A tyrosine in a loop near the C-terminus marked the site on the target, a bacterial VOC domain-containing protein. The site also took in neighboring loops and several strands. The binder was a nanobody, numbered sequentially along its chain rather than by an antibody convention.

Target: MVPQTQGIAFNLDADAFITFGRSLPGAIRDPSGQPLELHHIVDFDLCWAFNLTDPWGNHYELNCYEYERIRRELVEARNVEPQRYWPRGD

Starting nanobody: DVQLVESGGGLVQPGGSLRLSCAASGDTSFINAMGWYRQAPGKQRELVATIIFSGGTKYADSVKGRFTISRDNAKNTVYLQMNSLRPEDTAVYYCNAFVWSSSGTYYNYWGQGTLVTVSS

All structures and binding outcomes were computational estimates, and none was measured. Each trial made replacements in the best design so far and was compared with it.

Trial 1 combined F30L in CDR1 with Y106N in CDR3. F30 had rested against target P31, T53 and H59, while Y106 met target V42 and Q83 and hydrogen-bonded to target N51. The change was predicted to be affinity-neutral and was not kept. Both new residues made less contact, but the binder shifted and its CDR3 gained backbone hydrogen bonds to target Q83 and H40, which may have compensated.

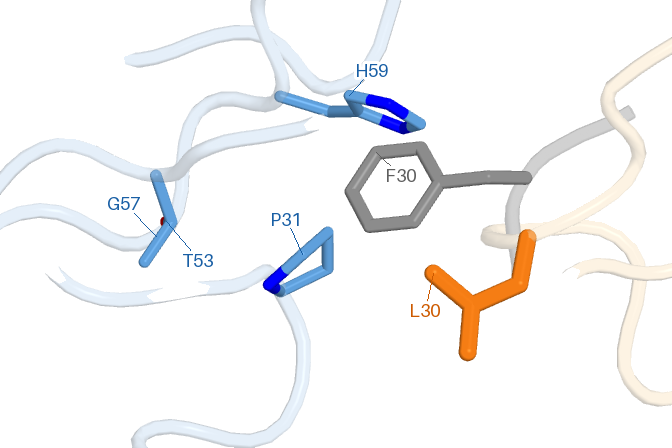
F30L beside target P31, T53 and H59, with the old side chain gray, the new one orange and target residues blue. Dashes in these pictures mark polar contacts in a single prediction; the text goes by what most predictions agree on, which may be fewer bonds.

Trial 2 paired F30G, at the same CDR1 position, with G56N in CDR2, where glycine had grazed target L46 and Y65. The variant was predicted to engage the target less strongly and was dropped. N56 hydrogen-bonded to target Y65, but G30 made no lasting contact and binder S54 lost its hydrogen bond to target E61. These losses probably outweighed the gain.

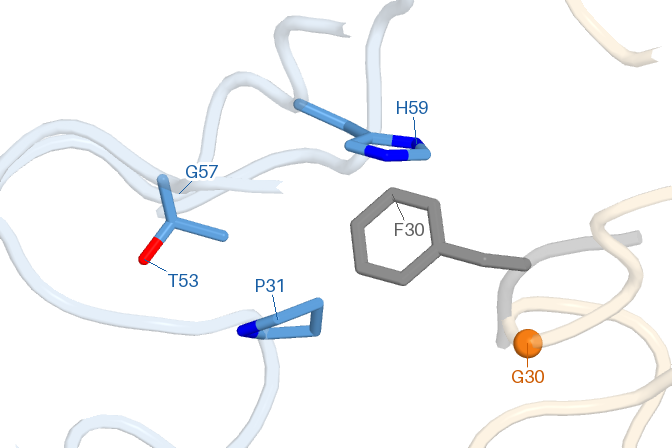
F30G beside target P31, T53 and H59.

Trial 3 made F98L and N108L in CDR3. F98 had lain against target V42, F44, R84 and Y85, while N108 skimmed target R84 through P87. The predictions made the pair a loser for binding, and it was discarded. L108 reached target Y85, but L98 retained only target F44 and Y85, perhaps because leucine covers less surface than a ring.

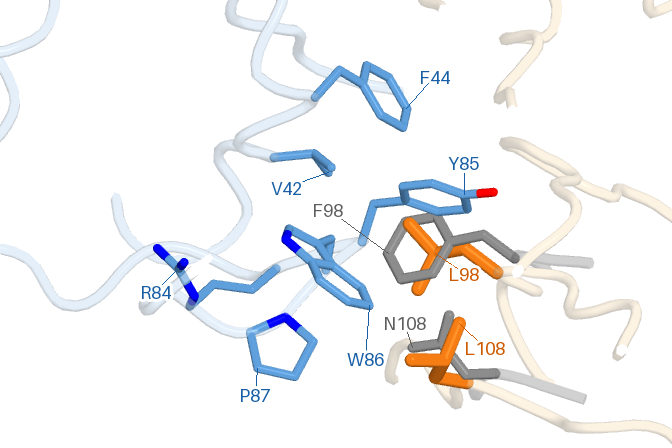
F98L and N108L among target V42, F44, R84 and Y85.

Trial 4 joined T50V in CDR2, where threonine touched target Y85, with Y106F, at the tyrosine bonded to target N51. The change was computed to reduce affinity and was set aside. V50 added contact with target W86, while F106 kept target V42 and Q83 but lacked the hydroxyl for the hydrogen bond. That loss may have mattered, although trial 1 had tolerated it in a shifted pose.

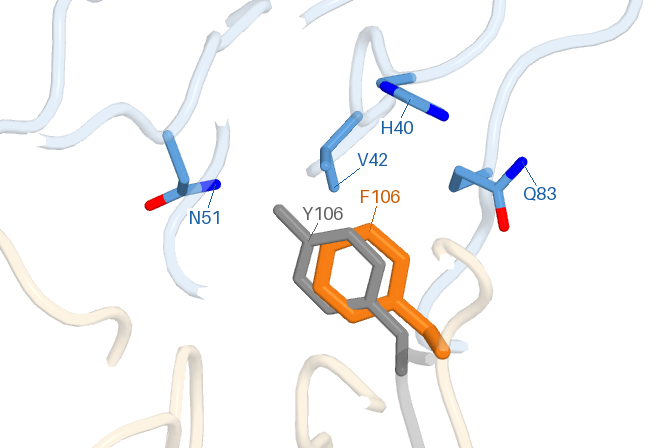
Y106F near target V42, N51 and Q83.

Trial 5 repeated F30L, beside target P31, T53 and H59, and added F53D in CDR2, where phenylalanine lay against target G7 and E61. Predicted engagement was far weaker, and the variant was dropped. No reliable binding arrangement emerged. Repulsion between the new aspartate and target E61 was a plausible cause, though F53D was never tested alone.

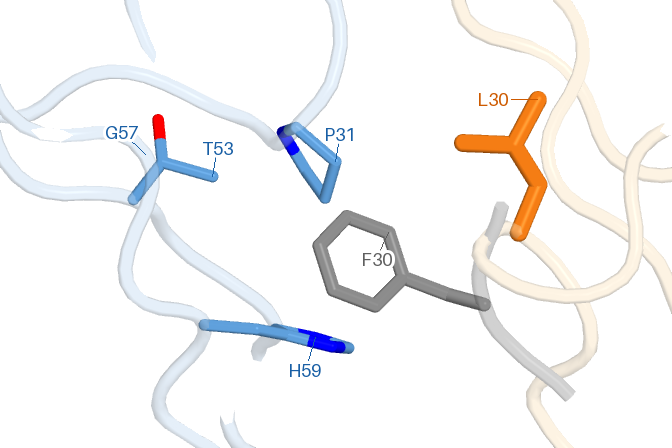
F30L with target P31, T53, G57 and H59.

Trial 6 introduced A33S and G35R in CDR1. A33 had contacted target Y85, which G35 only brushed. The pair was a predicted winner for binding and became the best design so far. S33 now met target F44, while R35 and binder framework L47 both lay against target Y85. Arginine's long chain and flat, charged tip can suit an aromatic ring, but the two replacements' contributions were not separated here.

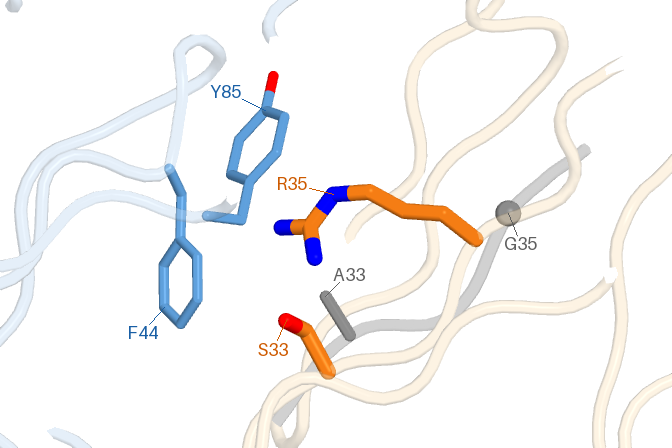
A33S and G35R beside target F44 and Y85.

Trial 7 made G104R and Y107K in CDR3. G104 had grazed target S32, and Y107 had no consistent contact. The change was predicted to enhance affinity, and both replacements were carried forward. R104 formed salt bridges with target D30 and E37, lay along target Q34 and hydrogen-bonded to the backbone of target P35. K107 stayed clear of the target, so charge pairing by R104 was the likelier explanation, though it was not isolated.

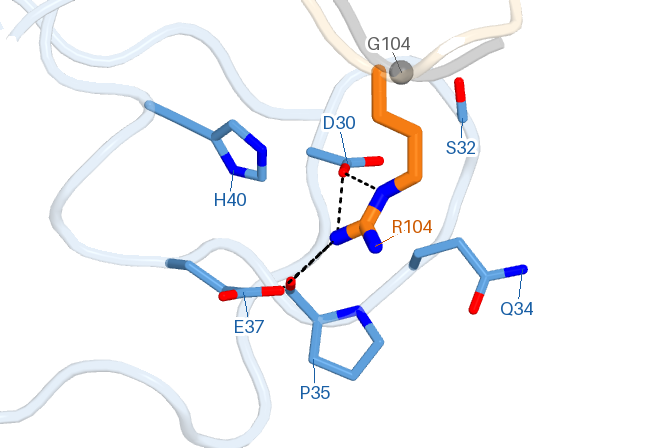
G104R among target D30, Q34, P35 and E37.

Trial 8 applied the reversions S33A and R104G, at residues touching target F44 and the acidic D30 and E37, respectively. The variant was modelled as engaging less strongly, so S33 and R104 stayed. A33 only skimmed target F44, and G104 lost both salt bridges. This supported a role for the arginine without excluding one for the serine.

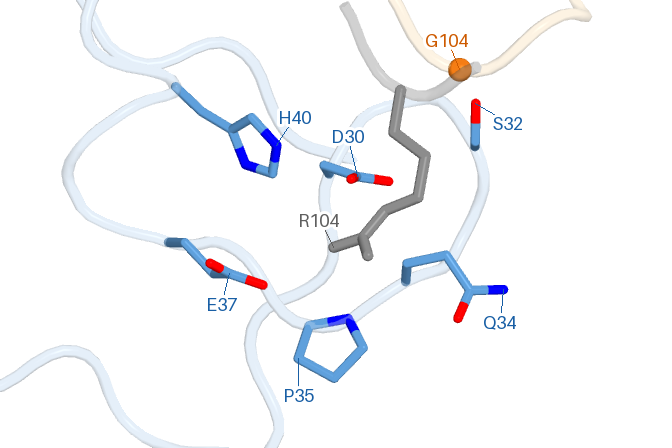
R104G near target D30, S32 and E37.

Trial 9 tested R35L alone, at the CDR1 residue lying against target Y85. It was a predicted loser for binding and was rejected. Leucine still touched the ring, while binder F30 lost contact with target N51. Arginine's reach or charge apparently supplied something that hydrophobic contact alone did not.

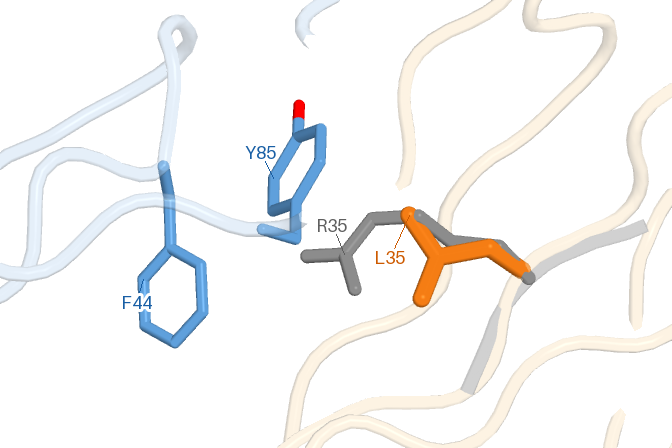
R35L beside target F44 and Y85.

Trial 10 combined G56R and N108D. G56 had been marginally in contact with target L46 and Y65, and N108 with target R84, Y85 and W86. The computed effect was a large reduction in affinity, and neither was kept. R56 hydrogen-bonded to target Y65, but D108 made no stable contact, and hydrogen bonds from binder S54 to target E61 and from binder Y37 to target P87 disappeared. The S54 loss echoed trial 2, suggesting that a side chain at position 56 disturbed CDR2.

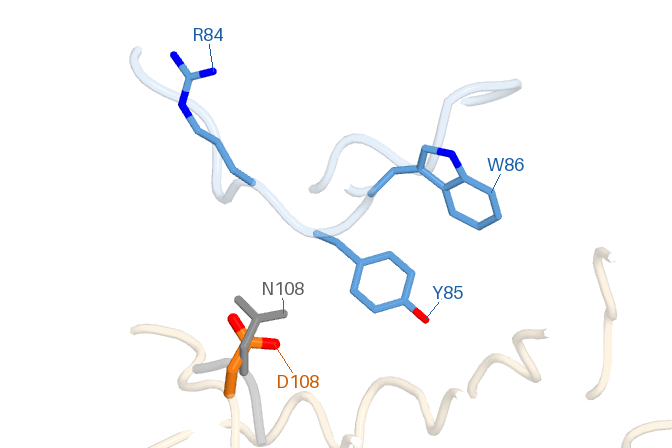
N108D near target R84, Y85 and W86.

Trial 11 made N32T in CDR1, where asparagine touched target F44 and hydrogen-bonded to target N51. The variant was predicted to engage more strongly and became the best design so far. T32 rested against both residues without that bond, and binder F30 moved from target N51 to T53. A compact, branched side chain seemed to fit this spot better.

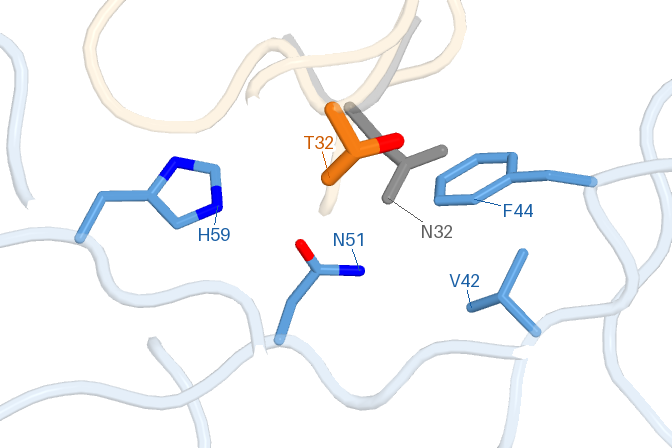
N32T beside target F44 and N51.

Trial 12 tried T32Q at that position, next to target F44 and N51. The predictions marked it a loser for binding, and threonine stayed. Glutamine restored a hydrogen bond to target N51 but left target F44, and binder F30 lost target T53. Close fit appeared to matter more here than the hydrogen bond.

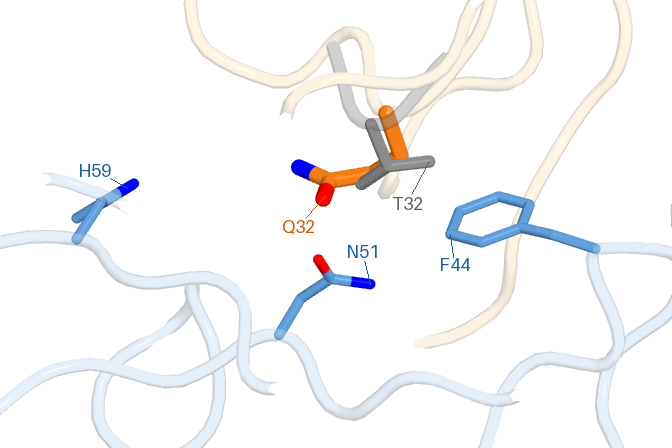
T32Q near target F44, N51 and H59.

Trial 13 made S29E in CDR1, where serine brushed target H59. The replacement was predicted to reduce affinity and was dropped. E29 only grazed target Q4, and binder F30 again lost target T53. These small changes did not clearly explain the result.

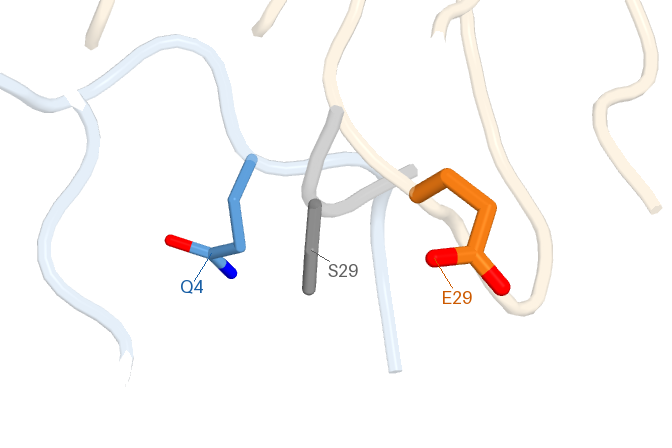
S29E near target Q4.

Trial 14 returned to R35L, beside target Y85, now with T32 present. Modelled engagement was far weaker, and arginine was retained. L35 still met target Y85, but binder L47 lost that ring, binder T32 lost target N51 and binder F30 lost target P31. Despite new contacts elsewhere, this suggested that R35 helped hold the surrounding interface in place.

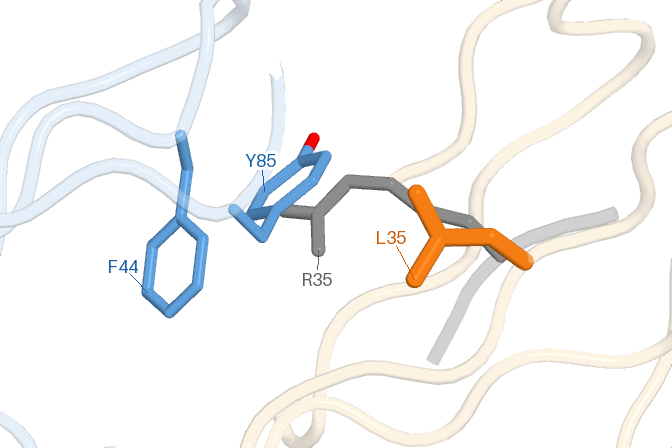
R35L with target F44 and Y85.

Trial 15 made F98I in CDR3, where the ring now lay against target R84 and Y85. It was a predicted loser for binding by a wide margin and was discarded. I98 kept only target Y85, and binder L47 lost its contact there. As with leucine in trial 3, a smaller aliphatic side chain seemed a poor substitute for the flat ring.

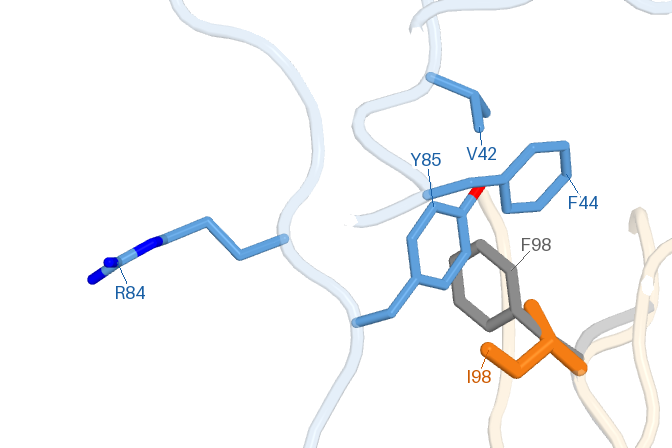
F98I among target V42, F44, R84 and Y85.

Trial 16 made F53Y in CDR2, where phenylalanine touched target G7, H59 and E61. The change was computed to be about affinity-neutral, and F53 stayed. Tyrosine kept target G7 and H59 and hydrogen-bonded to the latter's backbone, but no longer lay against target E61. The gain and loss probably balanced.

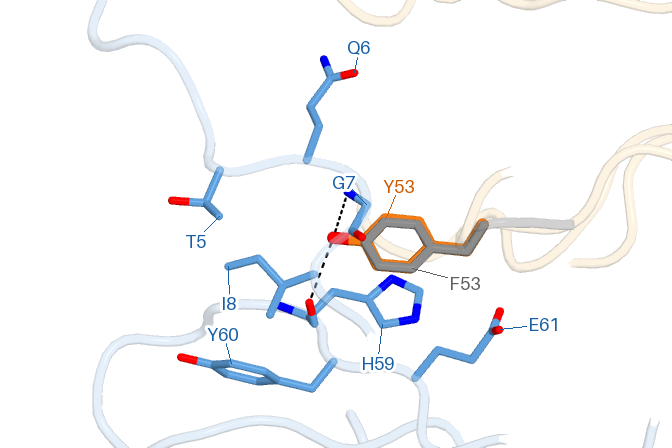
F53Y beside target G7, H59 and E61.

Trial 17 made I52S in CDR2, where isoleucine sat against target F44 and L46. The variant was predicted to engage far less strongly and was rejected. Serine made no lasting contact, and binder T32 also lost target F44. A small polar residue likely left this hydrophobic patch poorly covered.

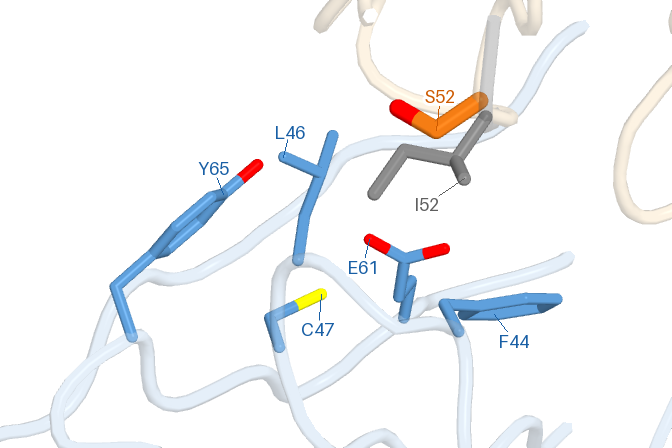
I52S near target F44 and L46.

Trial 18 combined F30Y and I31R in CDR1. F30 had touched target P31, T53 and H59, while I31 skimmed target H59. The pair was a predicted loser for binding and was not kept. Y30 gained a hydrogen bond to target H59 but lost target T53, and R31 found no stable partner. Either replacement could have been responsible.

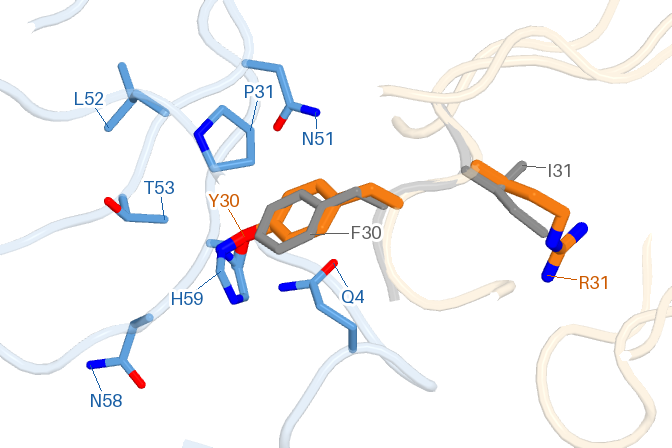
F30Y and I31R near target P31, T53 and H59.

The best design overall came from trial 11 and carried N32T, A33S, G35R, G104R and Y107K. Its interface was modelled with confidence, and it was predicted to bind far better than the starting nanobody.

Final nanobody: DVQLVESGGGLVQPGGSLRLSCAASGDTSFITSMRWYRQAPGKQRELVATIIFSGGTKYADSVKGRFTISRDNAKNTVYLQMNSLRPEDTAVYYCNAFVWSSSRTYKNYWGQGTLVTVSS

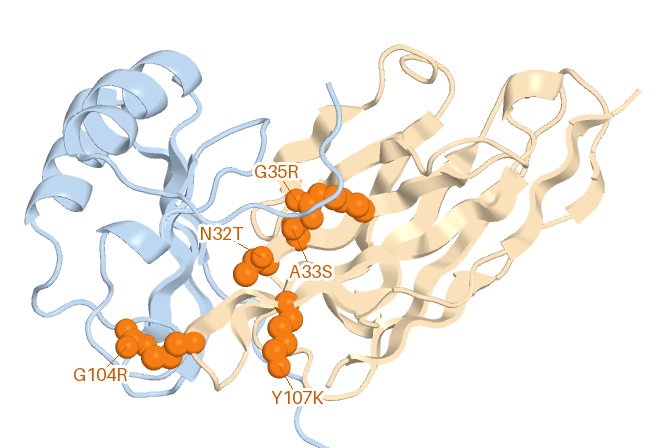
The final complex, with the target pale blue, the binder pale orange and side chains that differ from the start as orange spheres.

The predictions favored surrounding target Y85 with arginine at binder position 35 and phenylalanine at 98, supported by binder L47. They favored hydrophobic isoleucine at 52 against target F44 and L46, and compact threonine at 32 against target F44 and N51. An aromatic ring suited position 53. Evidence from paired replacements also pointed to arginine at 104 for target D30 and E37, phenylalanine at 30, tyrosine at 106, and glycine at 56, which preserved the hydrogen bond from binder S54 to target E61.

The predictions disfavored aliphatic substitutes at 35 and 98, serine at 52, glutamine at 32, glutamate at 29 and, less certainly, aspartate at 53. They also gave little reason to pursue a single new hydrogen bond at the expense of existing close contacts.